The target is a bacterial DUF1822 domain-containing protein: MKPKFATLEAWQRAEILMQPAFIRVIDNLRKQLDQSSWKGTYRDVPVWKDDTPEAVKATVTQLQEQLQTAPPDQAAEIQQTLSQLPSPHPGYELCLEQDDRQVTIDLWELCYKVCFNQQDDSQPVEVDLSLFDETGDVDWNRLDDKTKQLVEQIFATLPSGIE

The starting design is an 87-residue minibinder: MSAKERLLRKLRRLARNNNVDPDASPFDPEKRRLFIKIAKIYLEFPDVIDLRELGGGGGNIRAYIRYLIEDSDYERYFFDADSEDDQ

Backbone model:
Amino acid sequence: MKPKFATLEAWQRAEILMQPAFIRVIDNLRKQLDQSSWKGTYRDVPVWKDDTPEAVKATVTQLQEQLQTAPPDQAAEIQQTLSQLPSPHPGYELCLEQDDRQVTIDLWELCYKVCFNQQDDSQPVEVDLSLFDETGDVDWNRLDDKTKQLVEQIFATLPSGIE
Amino acid sequence: MSAKERLLRKLRRLARNNNVDPDASPFDPEKRRLFIKIAKIYLEFPDVIDLRELGGGGGNIRAYIRYLIEDSDYERYFFDADSEDDQ
């Protein structure tokens, strides 16, 4: 889901934060997984525009699967058909599993939680300006601290089993 | 070769082959795809490195990834001290 911003400046600040936030998120997830009993698997997932019909998603997915094994002449026909259909955006998830429990973390949504203040879906998002220093540069220590706290909270709130 | 050196070599290769517009929004699919590629390379080496170990403040992987995305030629200034930019 793309955020809405009230001003050009808010949008520009969000763009500055997203790239370092993504790396901090990955680093912290890895560290927490190393200390956790939960099993983690990272997955590529398609991210569709909100108004994409389910039938179109199914058709594109099926064609992409067929393309994996198609001979060259059939591959060209499949690629031509795909070029006429909506293309999903790339997404990335961490799937945590323990026993019969499953929790999924969307890495981009987690980056949004790092970079933005709590949001009402009906309002423009606000950038967390505390992540910038007085010169307008990213404050790497504050970014690291916030990212660590959010990831630790996610793992701390995972359903606990007997142990 | 250490796992840290292998990771850095993969990231350098990605930087050299990167065609993503440095002005592209991090919300655009091409930049998202690049970020996912970086994540996959980093995660391929679990338990190998702490990001802080990659070079301290100025040479760490965070700065490298930022430069890779914003200006693909900037990598040459950081990592080309031993390359033939003008040999």

The site is a largely helical surface where the target's M18, F22, I26, P90, Y92 and W108 offer nonpolar packing, bordered by charged E15, D27, R30 and D44. The binder meets it mainly through helix 2 and the preceding loop. All structures here are computer models, and each effect on binding is predicted from them, not measured. Each step mutates the incumbent, the best design so far.

Step 1 combines F27Y, I36L and Y42W. Binder F27 lies among target K2, P3, F5, A14, M18 and Y112, I36 rests on target P90 and Y92, and binder Y42 hydrogen-bonds to target D27 and R30. Predicted affinity is much lower, and no reliable pose emerges. Each swap looks conservative, but reshaping three contact residues together may spoil the fit.

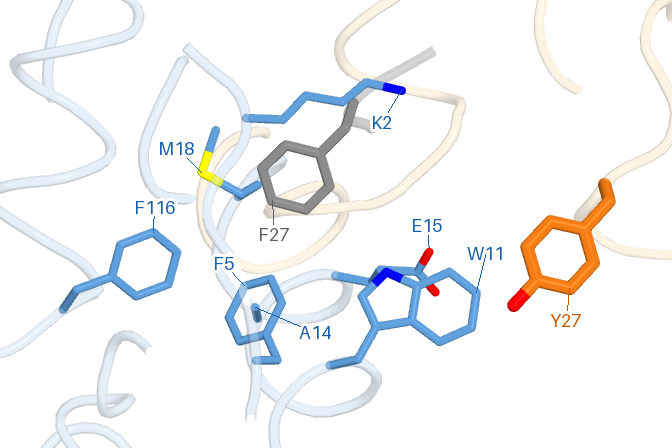
F27Y overlaid on the incumbent's pose near target F5, A14 and M18, with the old side chain gray, the new one orange and target residues blue. Only one of the repeated predictions is pictured each time, with dashes for its possible hydrogen bonds; the description keeps to bonds found in a majority of the models.

Step 2 makes L43R and D47R. Binder L43 packs against target I26, R30 and Y42, while D47 only grazes R30. The variant is a far poorer predicted binder and has no dependable pose. Two new positive charges near target R30, one replacing a packed leucine, are plausibly to blame.

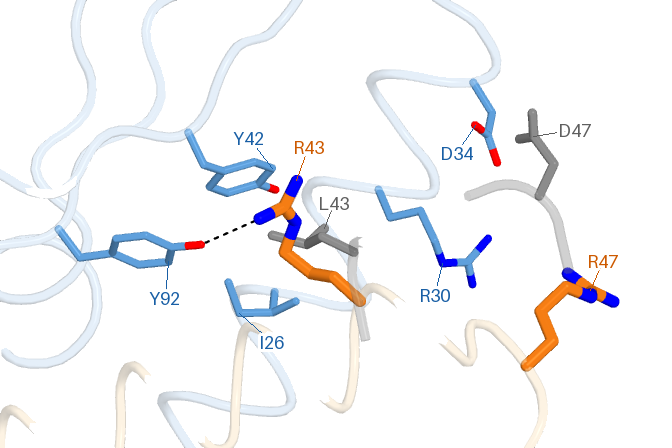
L43R and D47R with target I26, R30 and Y42.

Step 3 tries A39V and L51E, where the alanine touches target F22 and I26 and the leucine touches target D27. Predicted affinity falls, and the binder's placement becomes uncertain. Valine may crowd a tight spot, or glutamate may be repelled by D27.

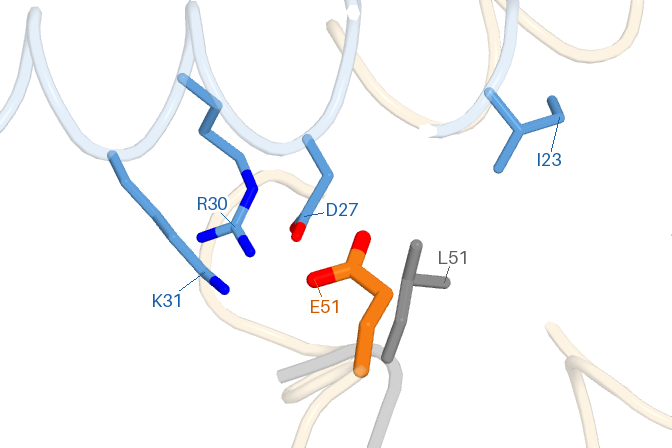
L51E overlaid on the incumbent's pose near target I23, D27 and R30.

Step 4 introduces P26V and G58V. Binder P26 sits against target E15 and M18, and G58 has no lasting contact. This is a better predicted binder, and it becomes the incumbent. V26 keeps the packing and adds a backbone hydrogen bond to E15, while V58 makes no consistent contact. The amide hydrogen that proline lacks may explain the gain, though neither mutation is tested alone.

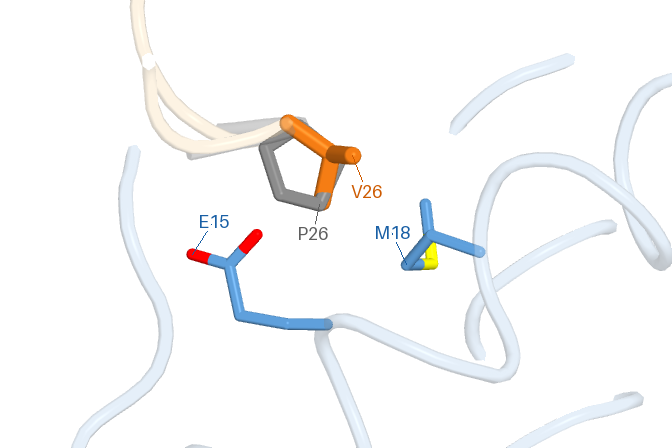
P26V beside target E15 and M18.

Step 5 pairs L43I with P46M. Binder L43 contacts target I26, R30 and Y42, and P46 packs on R30 and hydrogen-bonds to it through the backbone. Predicted affinity is lower. M46 preserves both interactions, but I43 trades R30 for target Y92, and binder A39 loses target I26. Despite some new contacts elsewhere, the branched isoleucine may seat helix 2 less well.

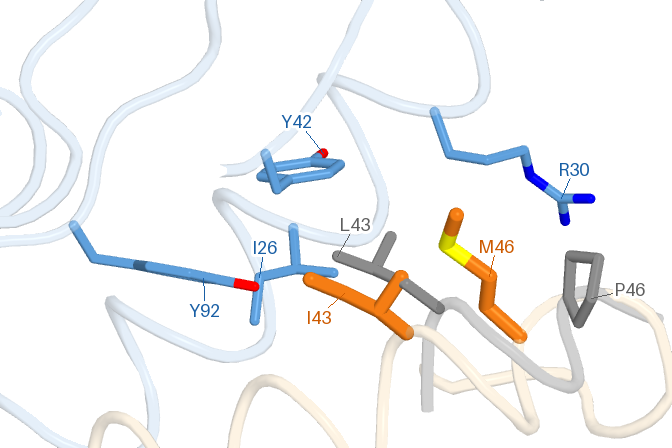
L43I and P46M with target I26, R30, Y42 and Y92.

Step 6 brings A39D, E53R and V58A. Of the old residues, only A39 steadily touches the target, at F22 and I26. The result is a much poorer predicted binder with no trustworthy pose. Burying a carboxylate against nonpolar side chains is the likeliest cost, and as in step 3, position 39 may simply lack room.

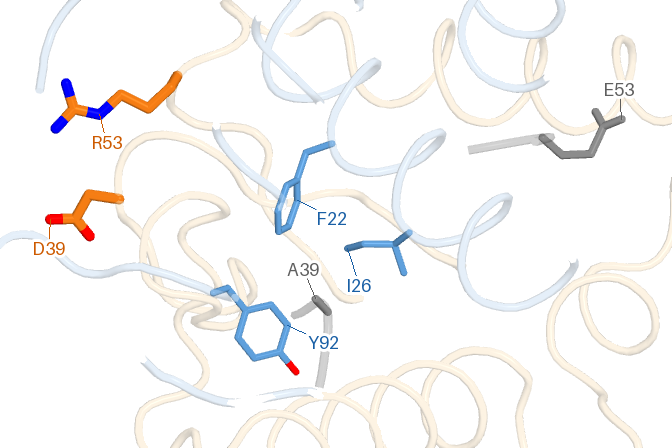
A39D and E53R overlaid on the incumbent's pose, with target F22, I26 and Y92.

Step 7 applies V26P, K40A and L54S. Binder V26 holds target E15 and M18, K40 forms a salt bridge with target D44 and packs on Y92, and L54 has no stable contact. Predicted affinity drops sharply, leaving no clear pose. The starting design docks with proline at 26, so suspicion falls more on the other two mutations, especially the removal of the salt-bridging lysine.

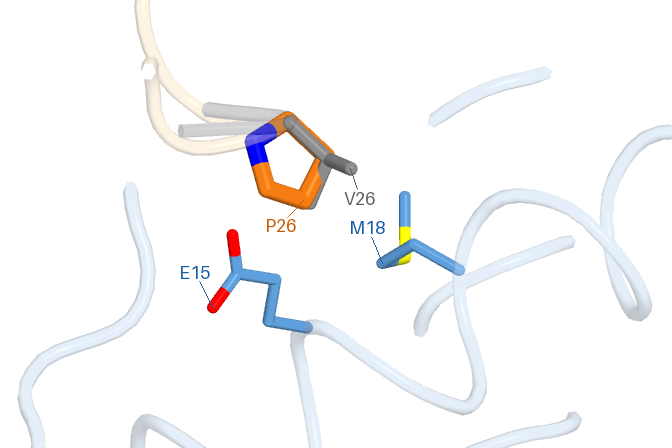
V26P next to target E15 and M18.

Step 8 tests P46L and L51Q. The proline contacts target R30, and the leucine now packs on target I23 and D27. The variant is a far poorer predicted binder. The pose shifts, L46 keeps its packing but loses the backbone hydrogen bond, and Q51 leaves the interface. Together with step 3, this suggests that position 51 needs a nonpolar side chain.

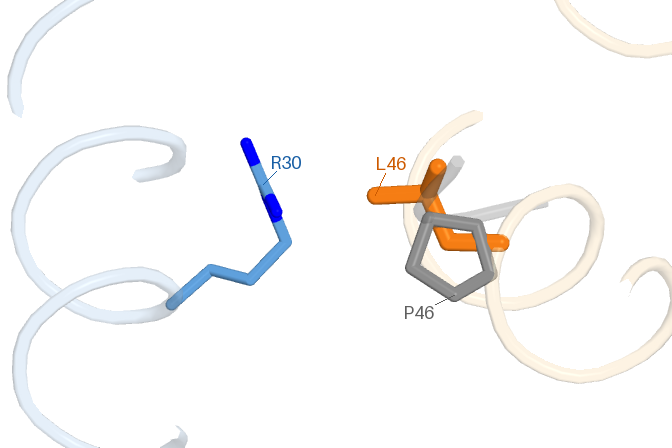
P46L against target R30.

Step 9 makes R32M and Y64L. Binder R32 packs on target H89 and W108 and hydrogen-bonds to Y112, while Y64 has no regular partner. Predicted affinity is about the same, so the incumbent stays. M32 gives up the hydrogen bond but adds target P90, and binder R33 gains a bond to the backbone of target P88. The gains and losses may cancel.

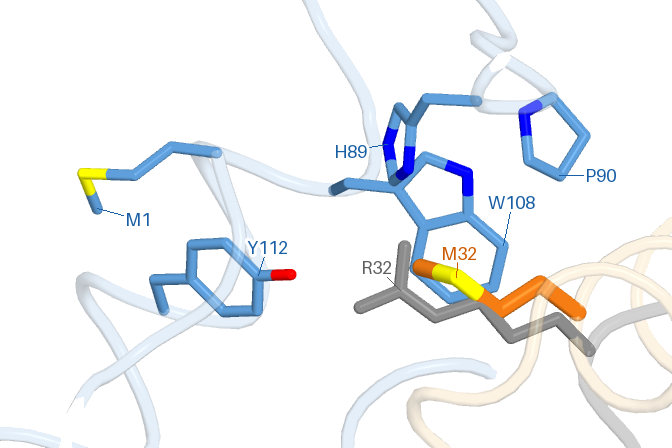
R32M among target H89, P90, W108 and Y112.

Step 10 combines F27S, F35L and G55F. Binder F27 spans the patch around target F5 and M18, F35 lies on target Q19, F22 and W108, and G55 has no steady contact. The variant is an equally good predicted binder, or nearly so, and is not kept. S27 merely brushes target E15, L35 retains all three partners, and F55 finds none. New contacts from binder V26 and K31 to target Q19 may compensate, but the small cost of losing F27 is largely unexplained.

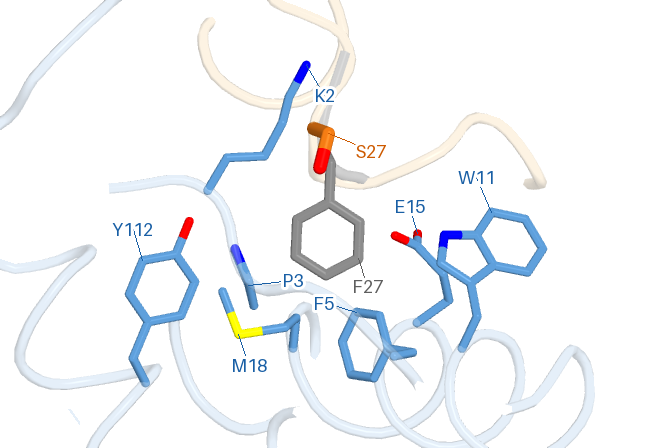
F27S with target F5, E15, M18 and Y112.

Step 11 tries K40Y, D47Q and G56V. Only the lysine has consistent partners, target D44 and Y92. Predicted affinity is far lower, and the model cannot place the binder with confidence. As in step 7, the salt bridge is no longer possible, which points to K40 without isolating it.

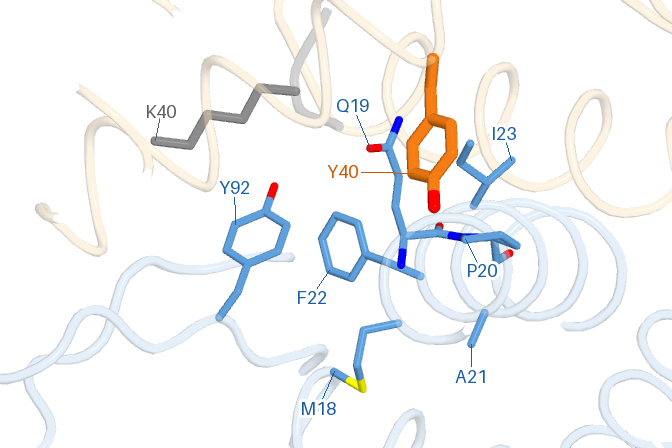
K40Y overlaid on the incumbent's pose, with target Q19, F22 and Y92.

Step 12 introduces P46K, G55I and G57Y. Binder P46 contacts target R30, and neither glycine engages the target steadily. Predicted affinity is higher, and all three mutations carry forward. I55 packs on target P20, I23, R24 and W140 and makes a backbone hydrogen bond to Q19. Y57 finds no partner, and K46 still packs on R30 but puts like charges close together. The probable gain is isoleucine filling a patch that phenylalanine does not engage in step 10.

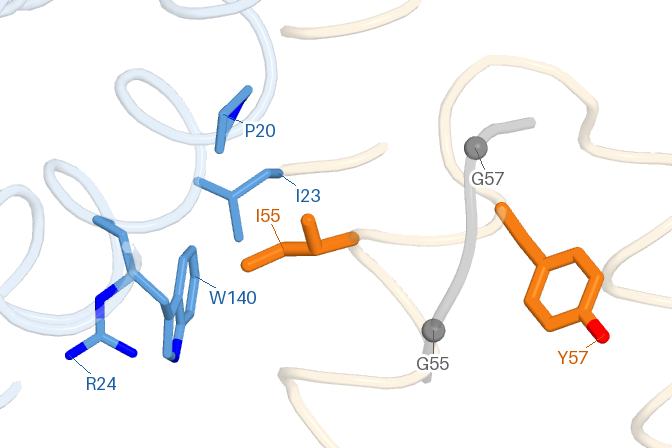
G55I and G57Y, with the old binder laid onto the new pose, near target P20, I23, R24 and W140.

Step 13 pairs R32M with G56Q. Binder R32 now packs on target W108 and bonds to Y112, and G56 has no lasting contact. The variant is a better predicted binder and takes over as incumbent. M32 covers target H89, P90 and W108, binder R33 gains hydrogen bonds to target S87 and P88, and binder I36 reaches W108. Q56 stays off the interface. Since the step 9 pair is neutral, any benefit from methionine seems to depend on context, and Q56 could contribute indirectly.

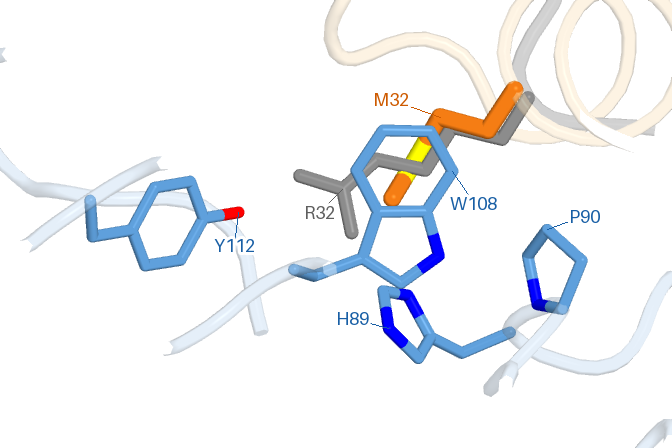
R32M, with the old binder laid onto the new pose, beside target H89, P90, W108 and Y112.

Step 14 makes Y64L and I69E in helix 4, where neither residue steadily touches the target. Predicted affinity is lower. The new residues make no contact either, yet binder Y42 loses its packing on target D27, and binder L54 loses target I23. Y64L is tolerated alongside R32M in step 9, so the glutamate may be unsettling the binder's own fold.

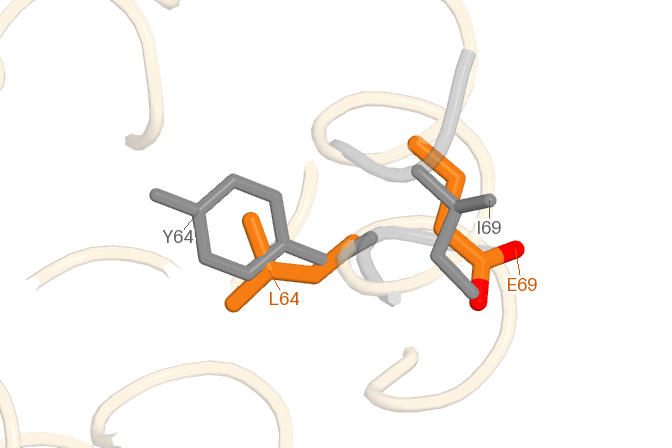
Y64L and I69E, with no target residue near enough to draw.

Step 15 applies N17K and R33E. Binder N17 hydrogen-bonds to target L67, A70 and Q79, while R33 bonds to target S87 and P88 and packs on P90. Predicted affinity is essentially unchanged, and the incumbent stands. K17 disengages and E33 keeps only the packing, so these peripheral hydrogen bonds appear to add little.

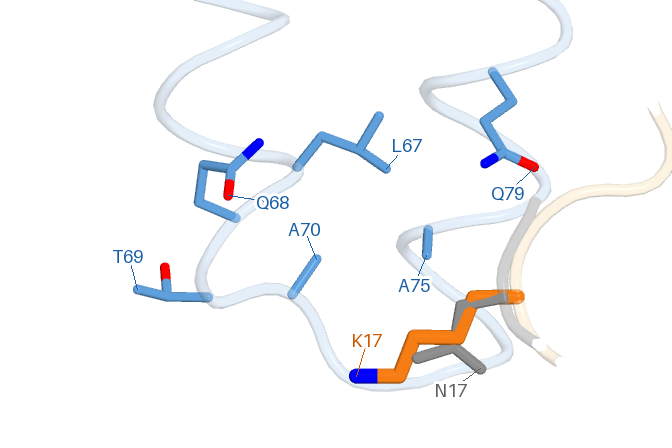
N17K near target L67, A70 and Q79.

The best design overall is that of step 13, a far better predicted binder than the start, with a confidently modelled interface. It carries P26V, R32M, P46K, G55I, G56Q, G57Y and G58V: MSAKERLLRKLRRLARNNNVDPDASVFDPEKMRLFIKIAKIYLEFKDVIDLRELIQYVGNIRAYIRYLIEDSDYERYFFDADSEDDQ

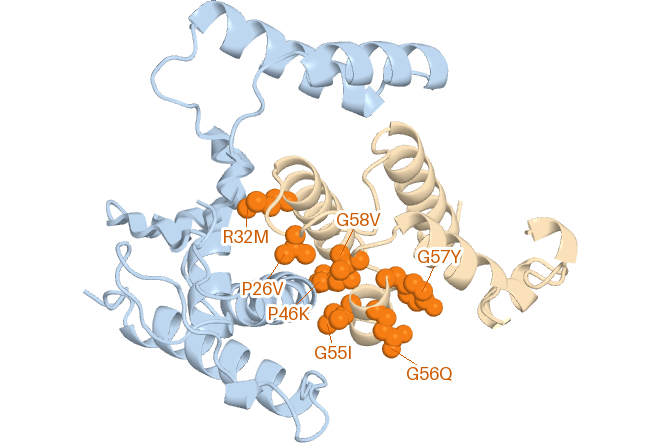
The final complex, with the target pale blue, the binder pale orange and side chains that differ from the start as orange spheres.

The predictions favor a nonpolar helix 2 face on target F22, I26, P90, Y92 and W108: methionine at binder position 32, phenylalanine or leucine at 35, isoleucine at 36, a small alanine at 39 and leucine at 43. At its edges, they favor binder K40 opposite target D44, binder Y42 bonding to target D27, and a free backbone amide at binder position 26 for target E15. Aliphatic residues at binder positions 51 and 55 extend the interface over target I23 and W140. Binder N17, F27 and R33 look more replaceable than their contacts suggest.

The changes to avoid, all inferred from combined mutations, are charge or extra bulk at binder positions 39 and 43, polar residues at 51, loss of the lysine at 40, and glutamate at 69, away from the interface.